# Nanobody swaps against a Pseudomonadota translational repressor

The target is the cytotoxic translational repressor of a toxin-antitoxin stability system from Pseudomonadota.

Target sequence: MDRPVAGGIRITRVRTTKRFEKDYKKLPDVIKDQVDICLRLLLDDPMPGRLRFEKLNGYRNPNIYSIHVTRNHSHKLTLEIEDNVATLRRVGTHKTIDRSP

Starting nanobody, numbered sequentially along the chain: EVQLQASGGGFVQPGGSLRLSCAASGATFSLRLMGWFRQAPGKEREFVSAISRRSSNTHYYADSVKGRFTISRDNSKNTVYLQMNSLRAEDTATYYCAWQGFDPGGELEIYWGQGTQVTVSS

A model of the two together, with the target as the first chain:
Amino acid sequence: MDRPVAGGIRITRVRTTKRFEKDYKKLPDVIKDQVDICLRLLLDDPMPGRLRFEKLNGYRNPNIYSIHVTRNHSHKLTLEIEDNVATLRRVGTHKTIDRSP
Amino acid sequence: EVQLQASGGGFVQPGGSLRLSCAASGATFSLRLMGWFRQAPGKEREFVSAISRRSSNTHYYADSVKGRFTISRDNSKNTVYLQMNSLRAEDTATYYCAWQGFDPGGELEIYWGQGTQVTVSS
């Protein structure tokens, strides 16, 4: 391990899901573009602080993590991590994702 | 299979400009993002800039190149460009274009072109 990462977690691979792609398809194009950029940034070492990567309290088996998609914090994305692989869960408005991550 | 051809590198004095181009062919699945990375000898490959495939043309730059580099795309030629102005010695690197998207199995893949050398020196 050559560099620290947010929360001690390093993401080396990203996988999508049918649920994530369904959420993604409904997004405005500007938000889709920002999602695509954020997915690339998840792979950076270190992961950029703008993503505000965090573990969501109250979730386990699996643990759920989130990032902010937009700089104005209007949209979020959630994921699970196993063996440095991030599996994408949901993406949408802050309110929608907080209700159902 | 995606094939990427990067070109436009060269030797330039500090303060000079170069324009890189990267033409793509042969896409076999949904490609969402195109970008540029660079690698100097003895250093890890680093992100430089990215642009989306959508009409909104959302783009992102590494802090080290903001205000000096401009990414753009010509959809009719399936080509992405990187205009590099006010070049500095620390911009010396091999520059790689990349396209990214999810493969049929749902894994995020990044396809890399061959690099083009940019050397900024007096």
């Amino acid at each position: 391990m050559d560099r620290p990462v947010a929360g001690g977690i390093r993401i080396t691979r990203v996988r999508t899901t049918k649920r994530f792609e369904k959420d993604y398809k409904k997004l405005p194009d500007v938000i889709k573009d920002q999602v695509d950029i954020c997915l690339r940034l998840l792979l950076d070492d270190p992961m950029p602080g703008r993503l505000r990567f965090e573990k969501l309290n109250g979730y386990r088996n699996p643990n759920i993590y989130s990032i902010h998609v937009t700089r104005n914090h209007s949209h979020k994305l959630t994921l699970e991590i196993e063996d440095n692989v991030a599996t994408l869960r949901r993406v949408g408005t802050h309110k929608t994702i907080d209700r159902s991550p | 299979e995606v094939q990427l051809q990067a070109s436009g590198g060269g030797f330039v004095q500090p303060g000079g400009s170069l324009r890189l181009s990267c033409a793509a062919s042969g896409a076999t699945f949904s490609l969402r993002l195109m970008g540029w990375f660079r690698q100097a000898p003895g250093k890890e490959r680093e992100f430089v800039s990215a642009i989306s495939r959508r009409s909104s043309n959302t783009h992102y730059y590494a802090d080290s190149v903001k205000g000096r580099f401009t990414i753009s795309r010509d959809n009719s030629k399936n080509t992405v460009y990187l205009q590099m102005n006010s070049l500095r010695a620390e911009d010396t690197a091999t520059y790689y274009c990349a396209w990214q998207g999810f493969d049929p199995g749902g894994e995020l893949e990044i396809y890399w072109g061959q690099g083009t050398q940019v050397t900024v020196s007096s």

All structures and outcomes here are model predictions, untested by experiment.

## Ser55Asp

Binder Ser55, in CDR2, has no stable contact with the target. Swapping it for aspartate is predicted to be harmless, and the starting design remains the incumbent. The new carboxylate sits near target Asp33, but the like charges carry no evident net cost.

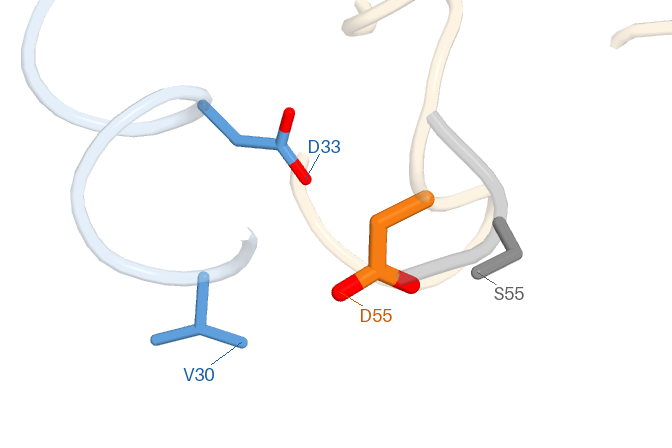
Ser55Asp near target Val30 and Asp33 (blue), with the old side chain in gray, the new one in orange and the old binder overlaid on the new pose. The close-ups each come from a single predicted structure, whose polar contacts are dashed; some don't hold up in repeat predictions, and the text doesn't count them.

## Leu33Ala/Glu107Gly/Leu108Phe

In CDR1, Leu33 rests against target Asp36 and Ile37. In CDR3, Glu107 forms salt bridges with target Arg13 and Arg15, while Leu108 contacts target Val14 and Leu39. The mutant underperforms badly in silico. The pose shifts, and although Phe108 keeps the leucine's partners, Ala33 and Gly107 only graze the target. Lost packing and charge pairing are plausible causes that cannot be separated here.

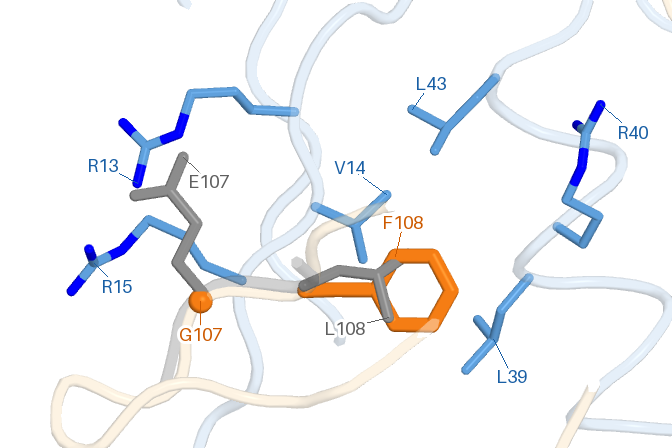
Leu108Phe and Glu107Gly with target Arg13, Val14, Arg15 and Leu39.

## Phe102Gly

Phe102, in CDR3, lies against target Val14, Arg15, Thr16 and Leu39. With glycine, predicted affinity decreases sharply. Position 102 disengages, the pose moves, and binder Arg32 loses target Glu21, Tyr24 and Asp36. Removing the side chain may both leave a gap and loosen the loop.

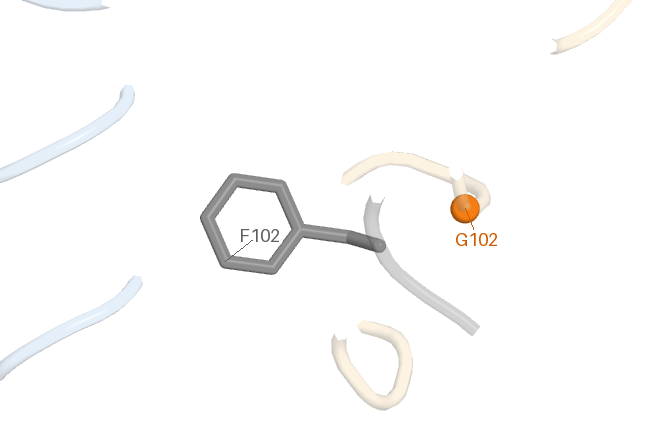
Phe102Gly, with the old binder overlaid on the new pose and no target residue near enough to draw.

## Gly106Asn

Gly106, in CDR3, makes a backbone-to-backbone hydrogen bond with target Thr16. The asparagine mutant comes out level in the prediction and is not kept. The bond survives and Asn106 adds packing against Thr16, while binder Ser56 loses its hydrogen bond to target Asp33. A main-chain contact probably leaves some freedom in the side chain.

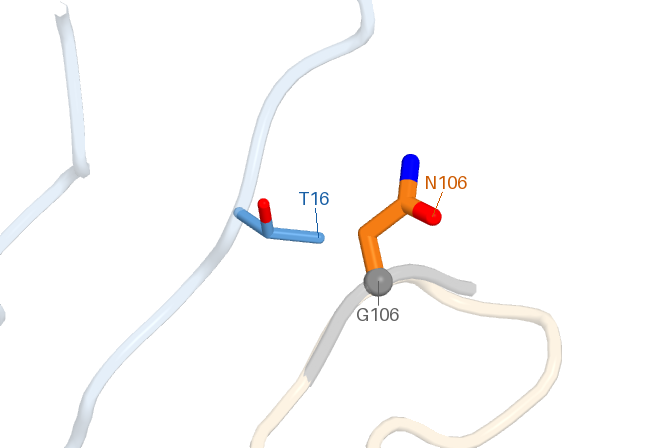
Gly106Asn beside target Thr16.

## Phe102Leu/Gly106Lys/Leu108Tyr

Together these CDR3 residues cover target Val14 through Thr16 and Leu39. Predicted affinity is essentially unchanged, so the incumbent stays. Leu102 touches target Thr16 and Leu39, and Tyr108 keeps the backbone bond to target Val14 while contacting Leu39 and Leu43. Lys106 loses the Thr16 bond, and binder Arg32 loses its contacts. Hydrophobic bulk at 102 and 108 may be enough to offset these losses.

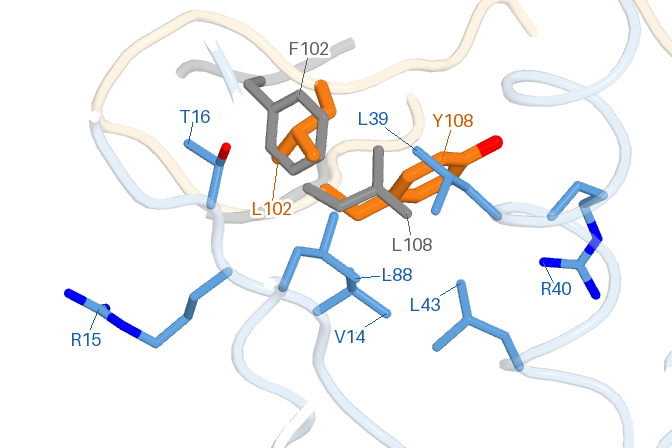
Phe102Leu and Leu108Tyr with target Val14, Thr16, Leu39 and Leu43.

## Ser52Gly

Ser52, in CDR2, touches target Asp33 and hydrogen-bonds to it. The glycine mutant is predicted to bind far better and becomes the incumbent. Gly52 hardly reaches Asp33, and binder framework residue Phe47 gains contact with target Leu41. These contacts do not readily explain so large a gain; glycine may let CDR2 settle more comfortably against the target helix.

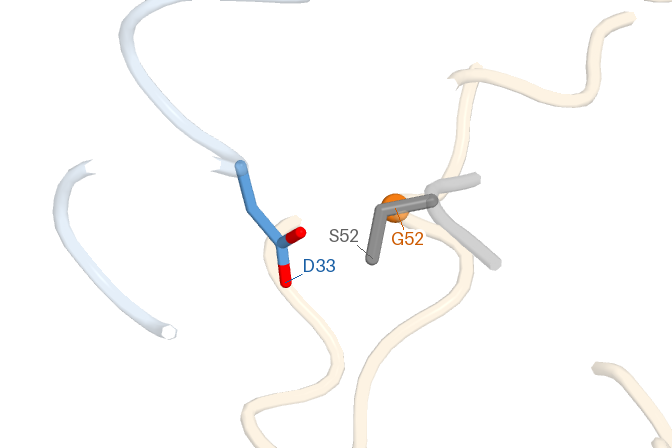
Ser52Gly beside target Asp33.

## Phe102Ile

On the Gly52 background, isoleucine replaces the binder ring that contacts target Val14, Arg15, Thr16 and Leu39. The swap is neutral in silico and is not retained. Ile102 merely brushes target Thr16. Since glycine was costly here, hydrophobic bulk or loop support may matter more than the ring's particular contacts.

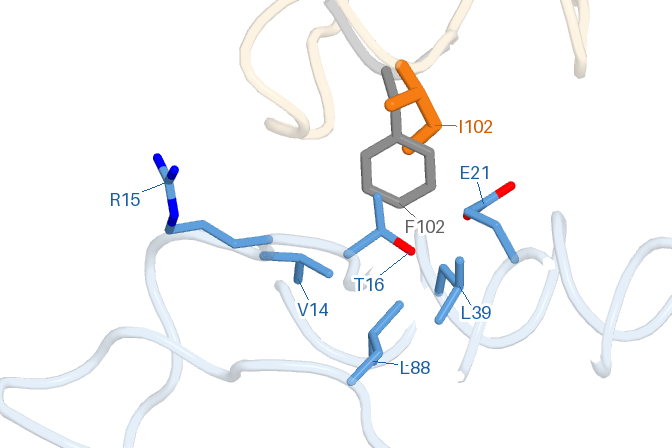
Phe102Ile with target Val14, Arg15, Thr16 and Leu39.

## Arg54Tyr/Ser56Lys/Thr58Phe

All three CDR2 residues contact target Asp33. Arg54 forms salt bridges with it and with target Asp36, and hydrogen-bonds to target Tyr24. The mutant comes out behind in the prediction. Tyr54 retains packing but loses those side-chain polar links, Lys56 has no lasting contact, and Phe58 spreads over target Asp33, Gln34 and Ile37. The extra packing probably fails to repay the lost polar interactions.

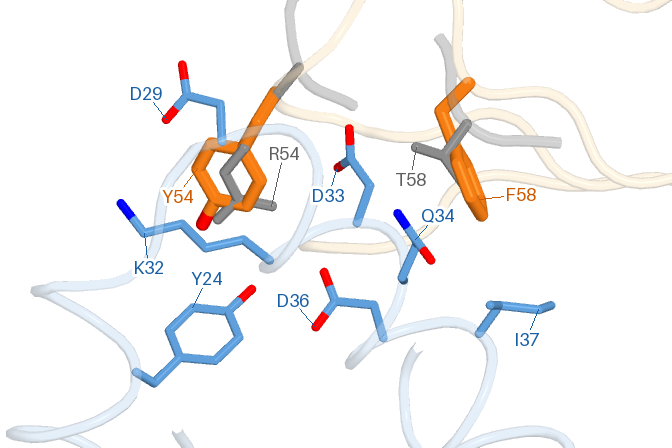
Arg54Tyr and Thr58Phe with target Tyr24, Asp33, Gln34, Asp36 and Ile37.

## Leu31Ile/Thr58Val/Gly101Lys

Thr58, in CDR2, touches target Asp33, whereas Leu31 in CDR1 and Gly101 in CDR3 have no consistent partner. This mutant outperforms the incumbent in silico, and all three swaps are carried forward. Val58 contacts target Val30, Asp33 and Gln34, and binder Ile110 replaces Gln100 against target Arg40. Valine resembles threonine in shape but is nonpolar, which may suit Val30. Ile31 and Lys101 stay off the interface, though indirect contributions cannot be excluded.

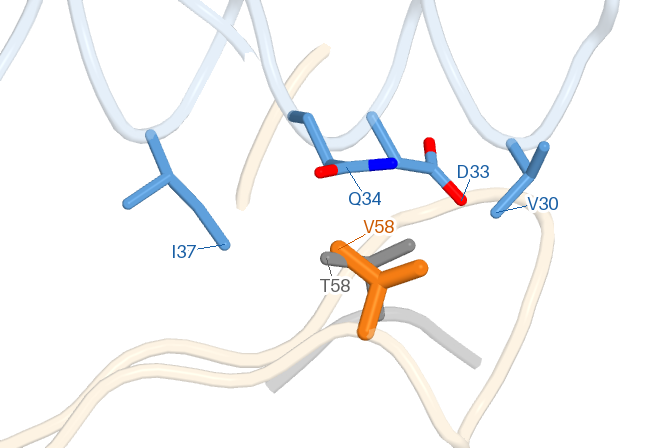
Thr58Val with target Val30, Asp33, Gln34 and Ile37.

## Leu33Phe/Arg54Ser/Phe102Pro

Binder Leu33 contacts target Asp36 and Ile37, binder Arg54 bridges target Asp33 and Asp36, and binder Phe102 now meets target Arg15, Thr16, Leu39 and Leu88. The combination is predicted to be very harmful. Phe33 touches target Arg40 instead, Ser54 cannot form the salt bridges, and Pro102 loses contact. With all three CDRs disturbed, no single swap can be blamed.

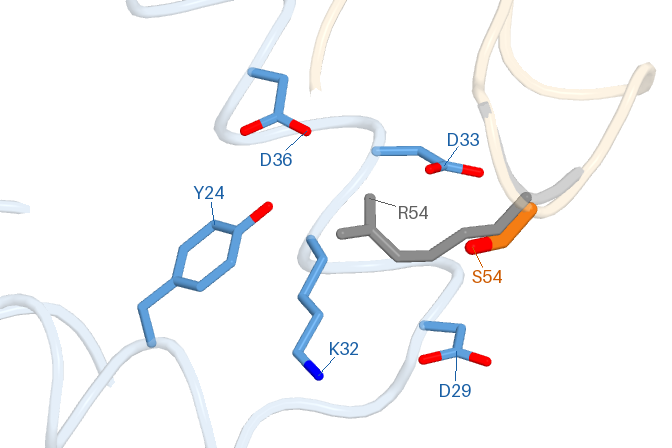
Arg54Ser with target Tyr24, Asp29, Lys32, Asp33 and Asp36.

## Arg32Pro/Arg54Leu/Val58Leu

Arg32, in CDR1, pairs with target Glu21, and binder Arg54 with target Asp33 and Asp36. Binder Val58 lies on target Val30, Asp33 and Gln34. Predicted affinity decreases steeply. The salt bridges of both arginines vanish, and Leu58 no longer reaches Val30. Removing two positive charges from an acidic surface is a likely cause.

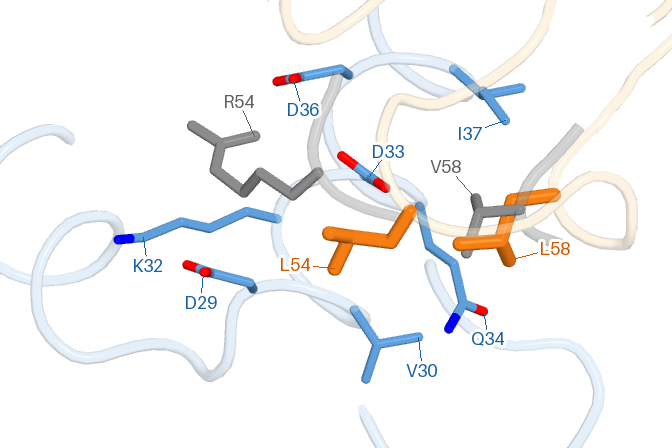
Arg54Leu and Val58Leu with target Asp29, Val30, Asp33, Gln34 and Asp36.

## Arg54Asn/Gly106Ser/Ile110Glu

Alongside the aspartate-bridging Arg54, this mutant changes two CDR3 residues: Gly106, bonded to target Thr16, and Ile110, resting on target Arg40. It falls far behind in the prediction. Ser106 preserves the backbone bond and Glu110 gains a salt bridge with Arg40, but Asn54 offers target Asp33 hydrogen bonds without a countercharge. The new ion pair apparently cannot offset losing those of Arg54, along with some CDR3 packing on target Val14 and Arg15.

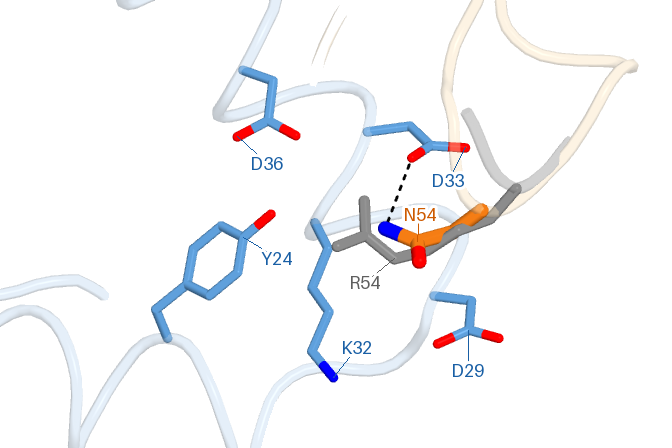
Arg54Asn with target Tyr24, Asp29, Lys32, Asp33 and Asp36.

## Ser55Asp on the Gly52/Val58 background

In the incumbent, the backbone of binder Ser55 hydrogen-bonds to target Asp33. Aspartate leaves predicted affinity about where it was and is not adopted. That bond disappears, as does the contact between binder Val58 and target Val30, suggesting that neither is essential.

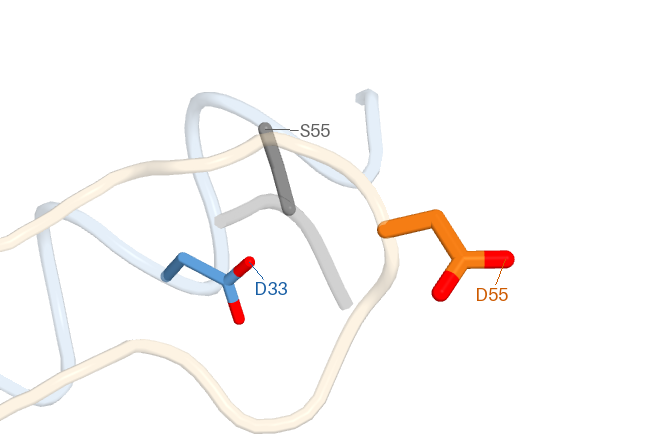
Ser55Asp beside target Asp33.

## Leu108Val

Binder Leu108 pairs its backbone with target Val14 and sets its side chain against Val14 and Leu39. The valine mutant is predicted to bind much worse. It keeps both Val14 interactions but misses Leu39, and binder Phe102 loses target Arg15. Valine, shorter and branched nearer the backbone, probably lacks the reach that leucine and tyrosine provide.

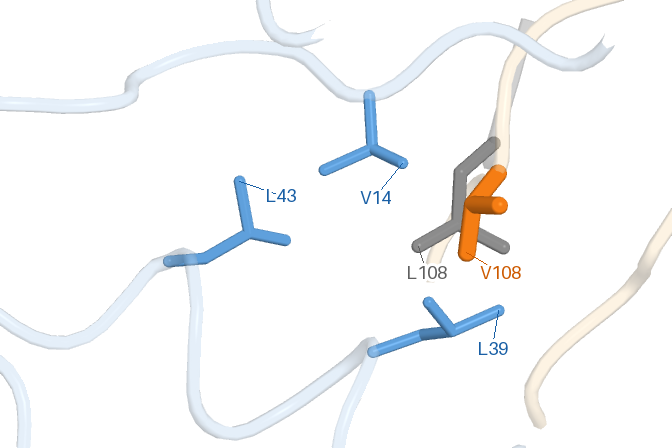
Leu108Val with target Val14, Leu39 and Leu43.

## Arg32Asn/Arg54Trp/Phe102Tyr

The two binder arginines pair with target Glu21, Asp33 and Asp36, and binder Phe102 covers the patch around target Leu39. The mutant underperforms by a wide margin in silico. Asn32 and Trp54 still touch target aspartates but form no salt bridges, and Tyr102 only skims Leu39. Lost charge pairing is again plausible, and the added hydroxyl may also fit poorly.

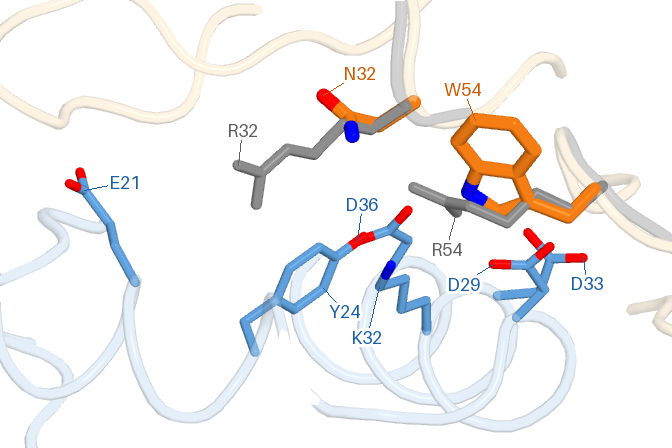
Arg54Trp and Arg32Asn with target Glu21, Tyr24, Asp29, Asp33 and Asp36.

## Gly52Ser

Binder Gly52 has only marginal contact with target Asp33. Restoring serine is predicted to be harmful, even though its hydrogen bond and packing with Asp33 return. This supports the preference for glycine in a second background, perhaps because accommodating the serine costs more than its bond provides.

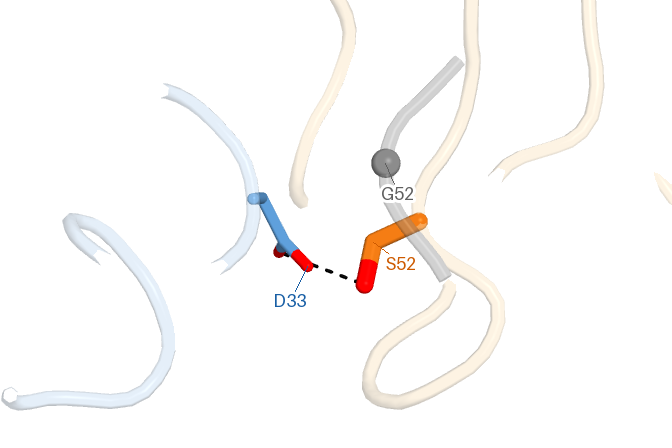
Gly52Ser beside target Asp33.

## Arg32Tyr/Phe102Ser/Gly106Val

Binder Arg32 contacts target Glu21, Tyr24 and Asp36, while in CDR3 Phe102 sits by target Leu39 and Gly106 bonds to target Thr16. Predicted affinity decreases greatly. Tyr32 has no stable partner, Ser102 scarcely meets the target, and Val106 loses the backbone bond. The small residue at 102 recalls Phe102Gly, although any of the swaps could contribute.

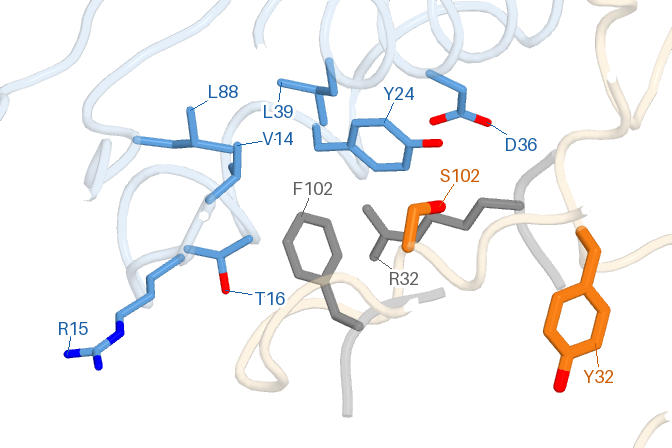
Phe102Ser and Arg32Tyr with target Arg15, Thr16, Tyr24, Asp36 and Leu39.

## Leu31Ile/Ser52Gly/Thr58Val/Gly101Lys

The best design overall carries these four swaps and is predicted to bind far better than the starting nanobody, with a confidently modelled interface.

Final sequence: EVQLQASGGGFVQPGGSLRLSCAASGATFSIRLMGWFRQAPGKEREFVSAIGRRSSNVHYYADSVKGRFTISRDNSKNTVYLQMNSLRAEDTATYYCAWQKFDPGGELEIYWGQGTQVTVSS

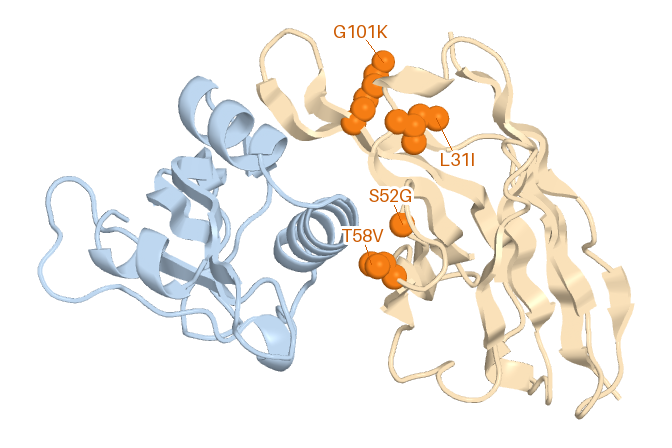
The final complex, with the target in pale blue, the binder in pale orange and side chains that differ from the start as orange spheres.

Against the target's acidic helix, the predictions favor arginine at binder position 54, pairing with target Asp33 and Asp36. Every mutant replacing it falls behind, though none changes it alone. Glycine at binder 52 is the best-supported gain, despite giving up a hydrogen bond. Valine at 58 is favored as part of a combined swap. Binder Arg32, Leu33 and Glu107 are reasonable to retain, but none is tested singly, and one mutant loses the Arg32 contacts without a net penalty.

Near target Val14 and Leu39, the predictions favor a sizeable hydrophobic residue at binder 102, such as phenylalanine or isoleucine, and one at 108 long enough to reach Leu39 while its backbone pairs with Val14. Binder positions 55 and 106 tolerate some variation. The changes to avoid are serine at 52, shortening 108 to valine, stripping the side chain from 102, and combinations that remove the positive charge at 54.